A nanobody against a Legionella peptide synthase

The target was a peptide synthase from Legionella quinlivanii, possibly a single domain of the enzyme. Its site was largely helical, with exposed hydrophobic side chains among basic and polar ones.

Target sequence: MNTQQFNTLIADEEIPDGLIDSLQKCWLELFNSTSIDLNESFFHLGADSITVLKLLFRIQQQFGIRLVFRDIFENPTINLQAHLIKCKTHELS

Starting nanobody: QVQLVESGGGLVQAGGSLRLSCAVSGRTLSDSVFGWFRQAPGKEREFVAGIFLSDDYTYVADSAKGRFTISRDNAKNSVYLQMDSLKPEDTALYYCAALNLSIDLDLPFDELFQYWGQGTQVTVSS

Here is the predicted structure of the unmutated complex.
């Protein structure tokens, strides 16, 4: 199974399309950007601790998921954060 | 030592407006994050609106979006919540809170707020 097939299987099973789109929208607004690659690092875009706080706040408001600073450091991309949010949502249900 | 004192609550009819004030003492406003929270009887405390004093970035919870506005006045060392188009479901005890910039990497955003006021009651009648 190649990487693209693996990513497709993960997206179909673990991460709903609406979740990734919503999270990407949050990032686009935080960085005032029109496009961000789903594997781009939050920190390569120039984020600082205030940017992380804004992201934590947006995620809690939009998804009801209470992440911490360490979660962003360990999951610095949209894809990784979407997976983490999905896992946390599953734990709540 | 930061102290927060809310005022401006009261009884108002649906569709009306109130402006809550949060007086900050013990230090001047700085690069802090302030928030308004509310708690209705029998419900968990919920976030309402927040402001990042470094750049005036604000965010308002979906339940209050378009109706509530958070702002600050450095000269009066105060943070405000303007509440318009009030509904009975907005009835709650409203708290002002401030985030300590000593950030714990293992706490969620809402638990980073360490300074809390005593609250001001808002009651919206139908």
């Amino acid at each position: 199974m190649n990487t693209q097939q693996f990513n497709t299987l993960i997206a179909d099973e673990e991460i709903p399309d609406g979740l990734i789109d919503s999270l990407q929208k949050c990032w686009l607004e935080l960085f005032n950007s029109t496009s961000i690659d789903l594997n781009e690092s939050f920190f390569h875009l120039g984020a600082d601790s205030i940017t992380v706080l804004k992201l934590l706040f947006r995620i809690q408001q939009q998804f009801g998921i209470r992440l911490v600073f360490r979660d962003i450091f360990e999951n610095p991309t949209i894809n990784l954060q979407a997976h983490l949010i999905k896992c946390k949502t599953h734990e709540l249900s | 030592q930061v102290q927060l004192v809310e005022s401006g609550g009261g009884l108002v009819q649906a569709g009306g407006s109130l402006r809550l004030s949060c007086a900050v003492s013990g230090r001047t406003l700085s690069d802090s994050v302030f928030g308004w929270f509310r708690q209705a009887p029998g419900k968990e405390r919920e976030f309402v609106a927040g402001i990042f004093l470094s750049d005036d970035y604000t965010y308002v919870a979906d339940s209050a979006k378009g109706r509530f506005t958070i702002s600050r006045d450095n000269a009066k060392n105060s943070v405000y919540l303007q509440m318009d188009s009030l509904k009975p479901e907005d009835t709650a005890l409203y708290y002002c809170a401030a985030l300590n910039l000593s950030i714990d990497l293992d706490l969620p955003f809402d638990e980073l707020f360490q300074y809390w006021g005593q609250g001001t009651q808002v009651t919206v009648s139908s």

Both chains are numbered sequentially, without an antibody numbering scheme. All structures and effects described here were computed rather than measured, and real binding may differ.

At the start, the nanobody's CDR2 loop lay against target Ile50, Lys54, Phe57 and Arg58, while CDR3 reached target Leu53, Arg66, Phe69 and Arg70. Each trial mutated the incumbent, the best design so far, and was compared with it. Mutations always refer to the binder.

The first trial altered CDR3 by Pro108Ser, Asp110Gly and Glu111Ala. The proline had rested on target Arg66, both acids had formed salt bridges with it, and Asp110 had also hydrogen-bonded to target Gln60. The predicted grip loosened. The variant could not be placed reliably, perhaps because it had lost both charge partners for the arginine along with a proline that stiffened the loop.

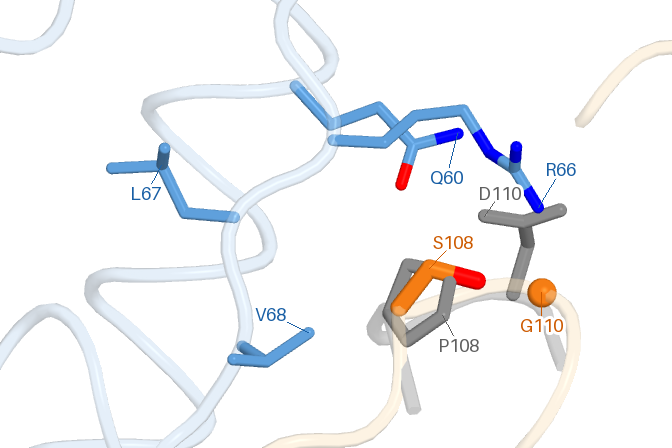
Pro108Ser and Asp110Gly overlaid on the earlier pose near target Gln60 and Arg66, with old side chains gray, new ones orange and target residues blue. Throughout, dashed lines are the polar contacts of just the one model drawn; a bond that most other predictions lack is treated as absent in the text.

The second trial combined Ile103Tyr, Pro108Ala and Phe109Arg in CDR3. Ile103 had touched target Leu53 and Phe69, Pro108 target Arg66, and Phe109 target Leu53 and Phe57. Predicted binding deteriorated against the incumbent, and no dependable pose emerged. A charged arginine would suit that hydrophobic patch poorly, although the other mutations may have contributed.

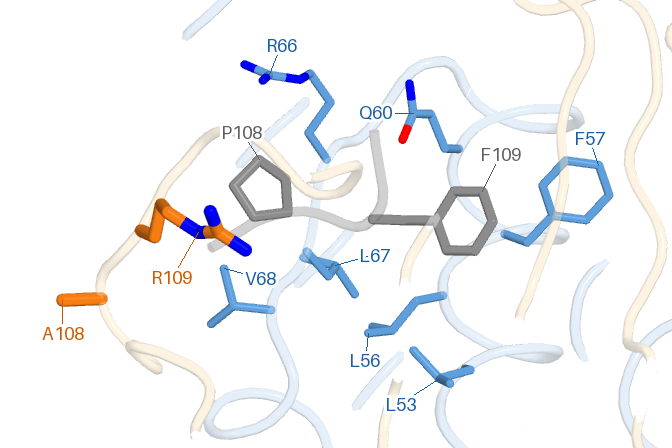
Phe109Arg and Pro108Ala overlaid on the earlier pose near target Leu53, Phe57 and Arg66.

The third trial brought Phe52His to CDR2 and Asp110Glu and Leu112Phe to CDR3. Phe52 had covered target Ile50, Leu53 and Lys54, Asp110 had engaged target Gln60 and Arg66, and Leu112 had grazed target Leu53 and Phe69. With these present, the hold was expected to loosen. The binder's position was uncertain; the smaller, more polar histidine may have covered the aliphatic surface less well.

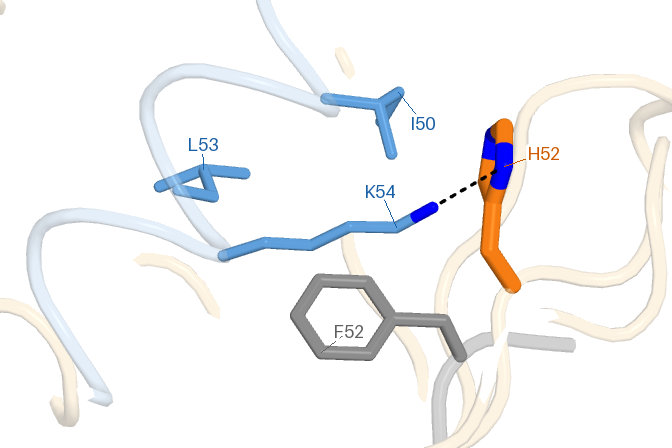
Phe52His beside target Ile50, Leu53 and Lys54.

The fourth trial made Tyr57Phe and Tyr59Ser in CDR2 and Asp104His in CDR3. Tyr57 had lain on target Leu30 and Lys54 and hydrogen-bonded to target Arg58. Tyr59 had leaned on target Phe57, Arg58 and Gln61, while Asp104 had no lasting contact. In silico this looked like an upgrade, and it became the incumbent.

The binder's new Phe57 packed against target Leu30, Lys54 and Arg58, and His104 merely brushed target Phe69. Ser59 hydrogen-bonded to target Gln61 and the backbone of target Phe57, and binder Thr58 gained a backbone hydrogen bond to target Arg58. Binder Phe52 also reached target Phe57, while CDR3 traded some contacts. The smaller serine may have let CDR2 settle closer, but no mutation was tested alone.

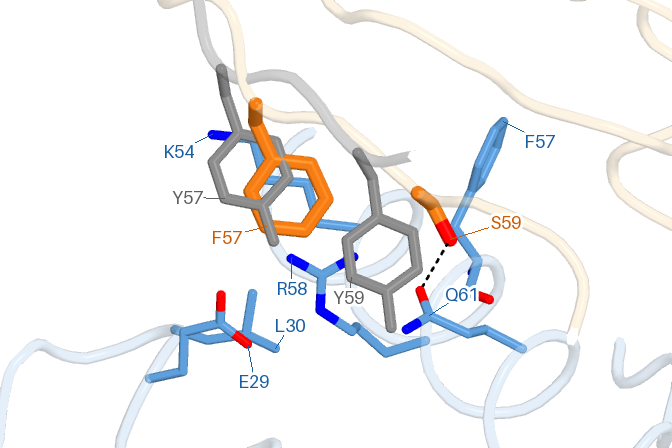
Tyr57Phe and Tyr59Ser near target Leu30, Lys54, Phe57, Arg58 and Gln61.

The fifth trial paired Thr28Ile in CDR1 with Asn100Gln in CDR3, neither old residue having steadily touched the target. Introduced into this binder, they were a predicted improvement, and both were carried forward. The new side chains made no steady contact either, so the interface did not explain the gain.

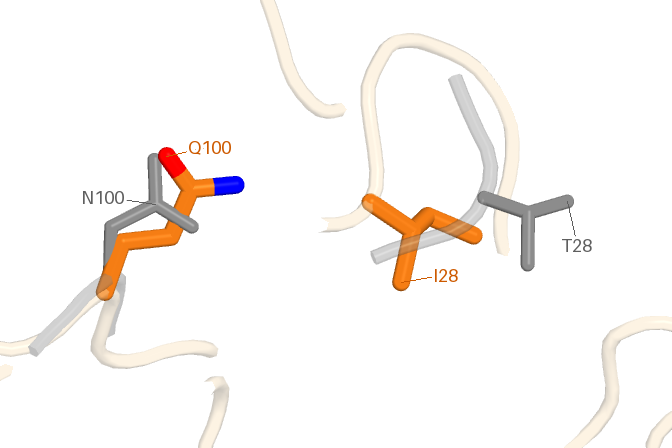
Thr28Ile and Asn100Gln, with no target residue near enough to be drawn.

The sixth trial tested Ser59Tyr and Pro108Ser. Ser59 had touched target Phe57 and hydrogen-bonded to target Gln61, and Pro108 had rested on target Arg66 and Val68. Relative to the incumbent, the modelled interaction was much weaker. Tyr59 packed only against target Gln61, Ser108 scarcely reached the target, and binder Thr58 lost its backbone hydrogen bond. Bulk in CDR2 and lost packing in CDR3 could both have mattered.

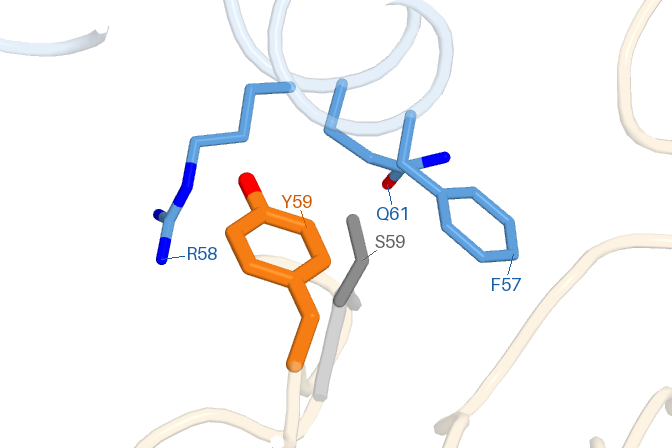
Ser59Tyr beside target Phe57, Arg58 and Gln61.

The seventh trial altered the binder by Phe57Tyr, Ser59Tyr and Leu105Glu. The first two positions had faced the target from Leu30 to Gln61. Leu105, in CDR3, had made backbone hydrogen bonds with target Phe69 and Arg70 and packed on target Arg70 and Phe73. The predicted grip loosened greatly. The tyrosines resumed their original contacts, and binder Thr58 again lost its bond. Glu105 kept the backbone pairing and formed a salt bridge with target Arg70, but left Phe73. The new charge pair apparently could not offset these losses.

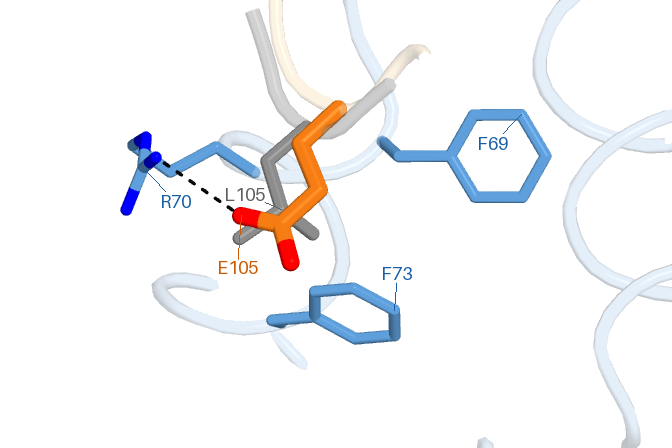
Leu105Glu beside target Phe69, Arg70 and Phe73.

The eighth trial combined Gly50Met in CDR2 with Ile103Asn and Leu107Tyr in CDR3. Ile103 had sat against target Ser49 and Phe69, while Gly50 and Leu107 had only skimmed target Phe57 and Val68, respectively. Computed binding deteriorated sharply. Asn103 made no steady contact, and Tyr107 stayed peripheral. Met50 reached target Phe57, but binder Phe52 lost that ring, and binder Phe57 lost target Leu30 and Arg58. The methionine may have crowded CDR2 while the polar asparagine gave up hydrophobic packing.

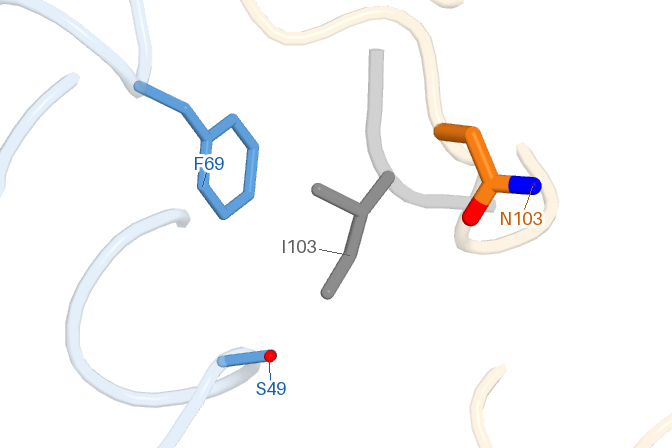
Ile103Asn near target Ser49 and Phe69.

The ninth trial introduced Asp31Tyr in CDR1, Phe57Glu in CDR2 and Leu101Phe in CDR3. Asp31 had grazed target Ile50, binder Phe57 had covered target Leu30, Lys54 and Arg58, and Leu101 had touched target Ser49 and Ile50. With these in place, the hold was expected to loosen. Glu57 formed salt bridges with target Lys54 and Arg58 but abandoned Leu30. Phe101 exchanged target Ile50 for Leu53 and Phe69, Tyr31 found no steady partner, and the Thr58 bond vanished. Exposed salt bridges, which compete with water, may have been poor compensation for the ring's packing.

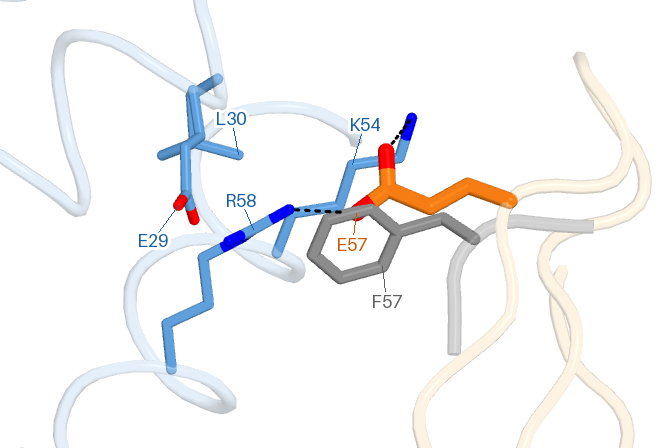
Phe57Glu near target Leu30, Lys54 and Arg58.

The tenth trial made Val33Leu in CDR1 and Leu101Pro in CDR3. Val33 had touched target Phe57, and Leu101 target Ser49 and Ile50. In silico this looked like a major downgrade. Leu33 kept its partner and Pro101 met target Ile50 and Leu53, but binder Leu99 lost target Leu53 and binder Phe113 lost target Phe57. Proline's backbone constraint or leucine's extra bulk may have displaced these neighbors.

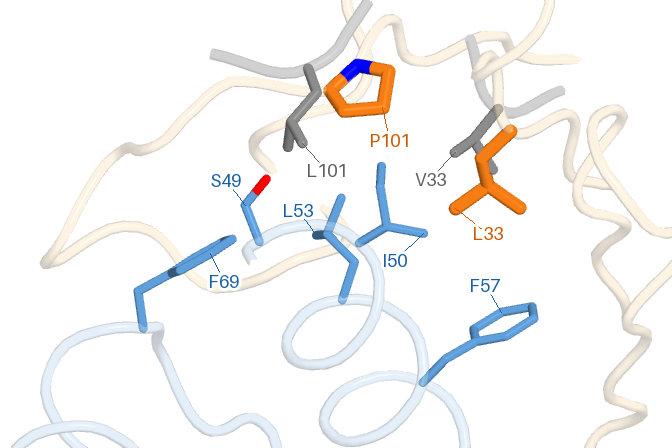
Leu101Pro and Val33Leu near target Ser49, Ile50, Leu53 and Phe57.

The eleventh trial joined Phe57Tyr to Ile103Gly and Phe113Met in CDR3. Binder Phe57 had lain on target Leu30, Lys54 and Arg58, Ile103 on target Ser49 and Phe69, and Phe113 on target Phe57. Together they were a large predicted setback, leaving no trustworthy pose. Glycine, like asparagine earlier, probably deprived target Phe69 of a hydrophobic partner, and a ring beside target Phe57 was removed too.

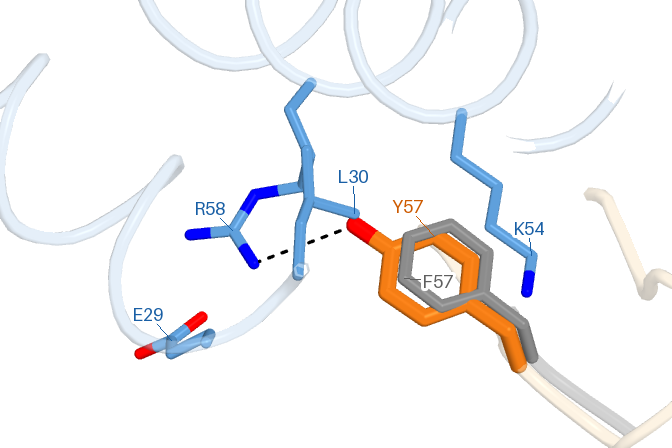
Phe57Tyr near target Leu30, Lys54 and Arg58.

The twelfth trial placed Leu101Tyr, Phe109Ile and Leu112Pro in CDR3. Leu101 had touched target Ser49 and Ile50, Phe109 had spanned target Leu56, Phe57 and Gln60, and Leu112 had brushed target Leu53 and Phe69. The modelled interaction was far weaker than the incumbent's, and the geometry was unresolved. Isoleucine may have filled the ring's place poorly, or proline may have distorted the loop.

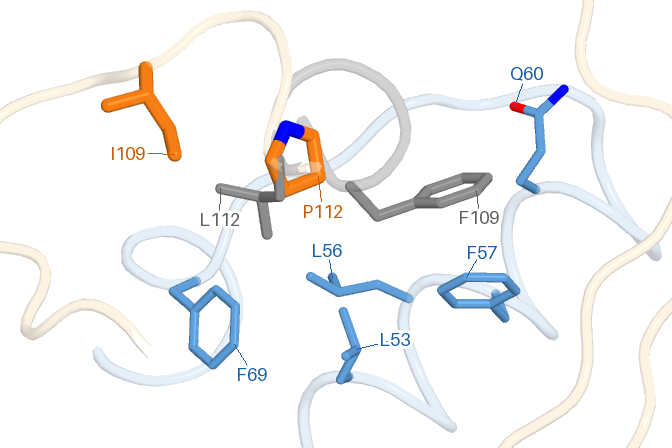
Phe109Ile and Leu112Pro overlaid on the earlier pose near target Leu53, Leu56, Phe57, Gln60 and Phe69.

The thirteenth trial altered CDR3 by Leu101Met, Leu105Gly and Glu111Tyr. The leucines had packed on target Ser49 and Ile50 and on target Arg70 and Phe73, respectively, and Glu111 had paired with target Arg66. The expected grip loosened markedly, and the binder could not be placed with confidence. Glycine can still make backbone hydrogen bonds, but its flexibility and missing side chain may have undermined the pairing at position 105.

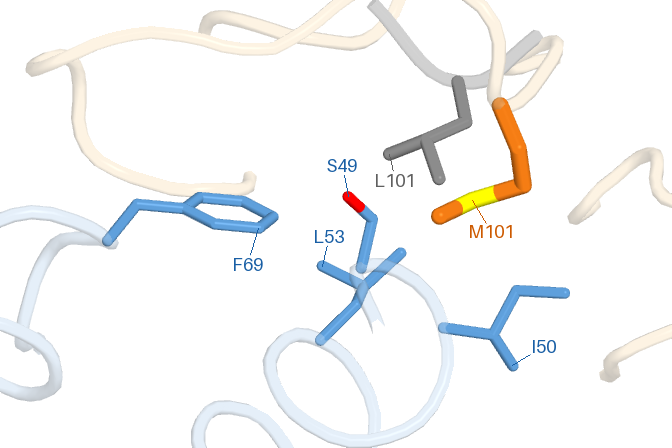
Leu101Met near target Ser49, Ile50, Leu53 and Phe69.

The fourteenth trial tested Asp106Trp and Pro108Glu in CDR3. Asp106 had formed a salt bridge with target Arg70, and Pro108 had rested on target Arg66 and Val68. Predicted binding deteriorated steeply, with no reliable pose. An extra acid near target Arg66 apparently could not make up for losing the proline and the Arg70 salt bridge.

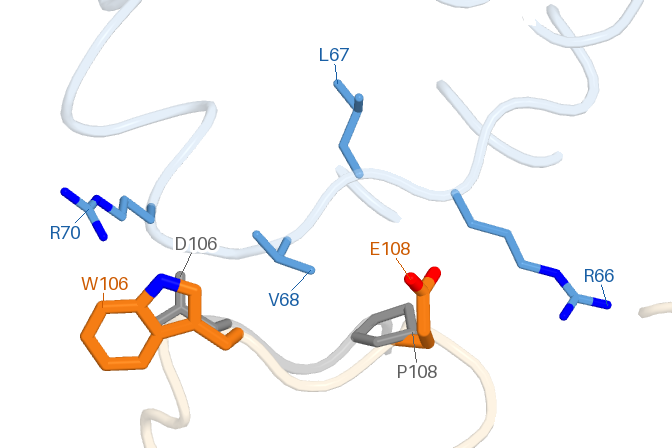
Pro108Glu and Asp106Trp near target Arg66, Val68 and Arg70.

The fifteenth trial combined Phe57Tyr, Leu105Lys and Phe109Tyr. Binder Phe57 had covered target Leu30, Lys54 and Arg58, Leu105 target Arg70 and Phe73, and Phe109 target Leu56, Phe57 and Gln60. With these present, the hold was expected to loosen severely, and the arrangement was uncertain. Lysine may have been repelled by target Arg70, and a hydroxyl at 109 may have been costly to bury.

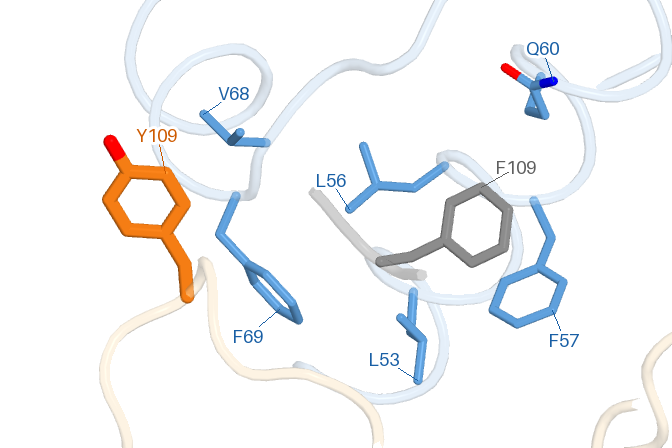
Phe109Tyr overlaid on the earlier pose near target Leu56, Phe57 and Gln60.

The sixteenth trial made Leu53Arg and Asp56Gly in CDR2 and Asp110Glu in CDR3. Of the old residues, only Asp110 had a steady contact, a salt bridge with target Arg66. In silico this looked like an upgrade, and it became the incumbent. Glu110 kept the bridge and also packed against the arginine, although binder Glu111 lost its own bridge and Pro108 left target Val68. Arg53 and Gly56 made no lasting contact. Glutamate's extra reach may have helped, but it had also appeared in the unfavorable third trial, so its share was unclear.

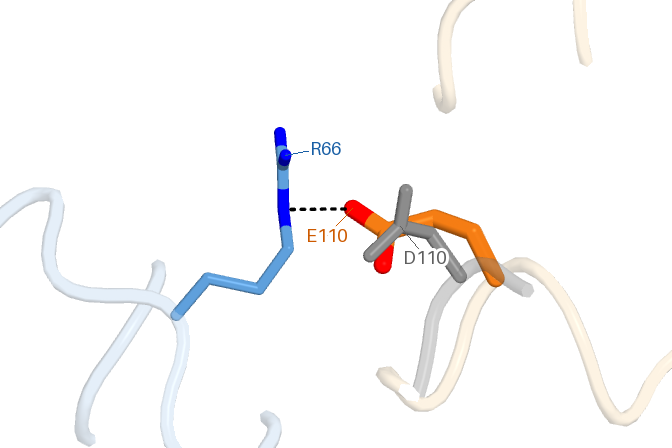
Asp110Glu beside target Arg66.

The seventeenth trial introduced Asp31Pro, Phe57Trp and Phe109Arg. Asp31 had skimmed target Ile50, binder Phe57 had lain on target Leu30, Lys54 and Arg58, and Phe109 on target Phe57 and Gln60. These were a large setback for predicted binding and gave no dependable pose. As in the second trial, arginine probably suited the hydrophobic patch badly, though the tryptophan or proline could share the blame.

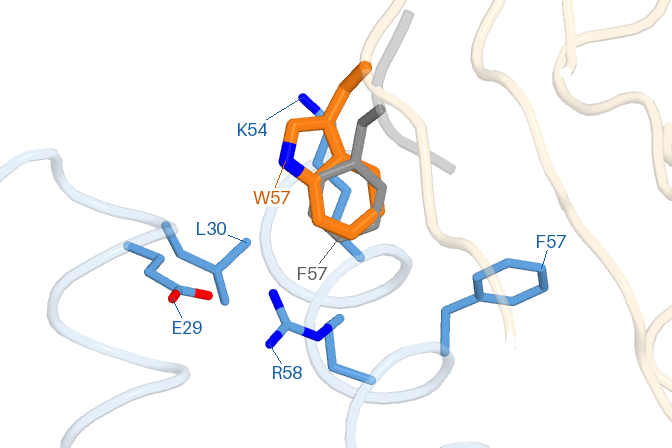
Phe57Trp near target Leu30, Lys54 and Arg58.

The best design was therefore that of the sixteenth trial, carrying Thr28Ile, Leu53Arg, Asp56Gly, Tyr57Phe, Tyr59Ser, Asn100Gln, Asp104His and Asp110Glu. It was predicted to bind far better than the start, with moderate confidence in its interface.

Final nanobody: QVQLVESGGGLVQAGGSLRLSCAVSGRILSDSVFGWFRQAPGKEREFVAGIFRSDGFTSVADSAKGRFTISRDNAKNSVYLQMDSLKPEDTALYYCAALQLSIHLDLPFEELFQYWGQGTQVTVSS

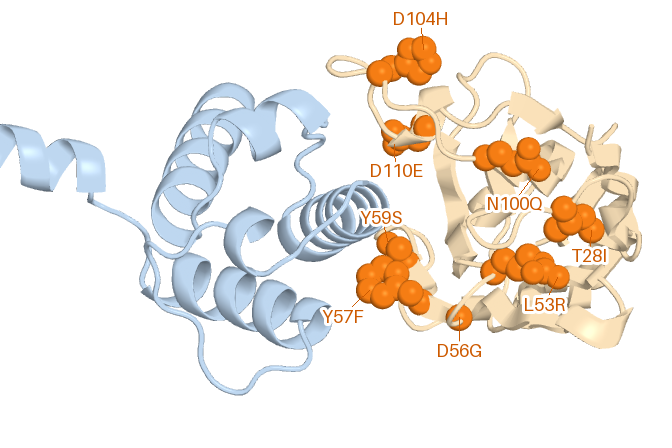
The final complex, with the target pale blue, the binder pale orange and side chains that differ from the start as orange spheres.

Because mutations came in groups, the preferences at single positions remained inferences. The predictions favored hydrophobic cover for the target's Phe57, supplied by binder Val33, Phe47, Phe52, Phe109 and Phe113, and aliphatic side chains at binder 99, 101 and 103 against target Leu53, Ile50 and Phe69. In CDR2 they favored phenylalanine at 57, across target Leu30, Lys54 and Arg58, and a small hydrogen-bonding serine at 59, beside target Gln61. In CDR3 they favored Leu105, with its backbone paired to target Phe69 and Arg70 and its side chain on Phe73, together with Pro108.

Acids fitted at the edges, with binder Asp55, Asp106 and Glu110 meeting target Lys54, Arg70 and Arg66. The predictions disfavored variants that traded hydrophobic packing for charge at binder 57, 105 or 109, even when salt bridges formed, as well as those that restored tyrosine at 59, replaced Pro108, or put glycine or proline in place of CDR3's hydrophobic side chains.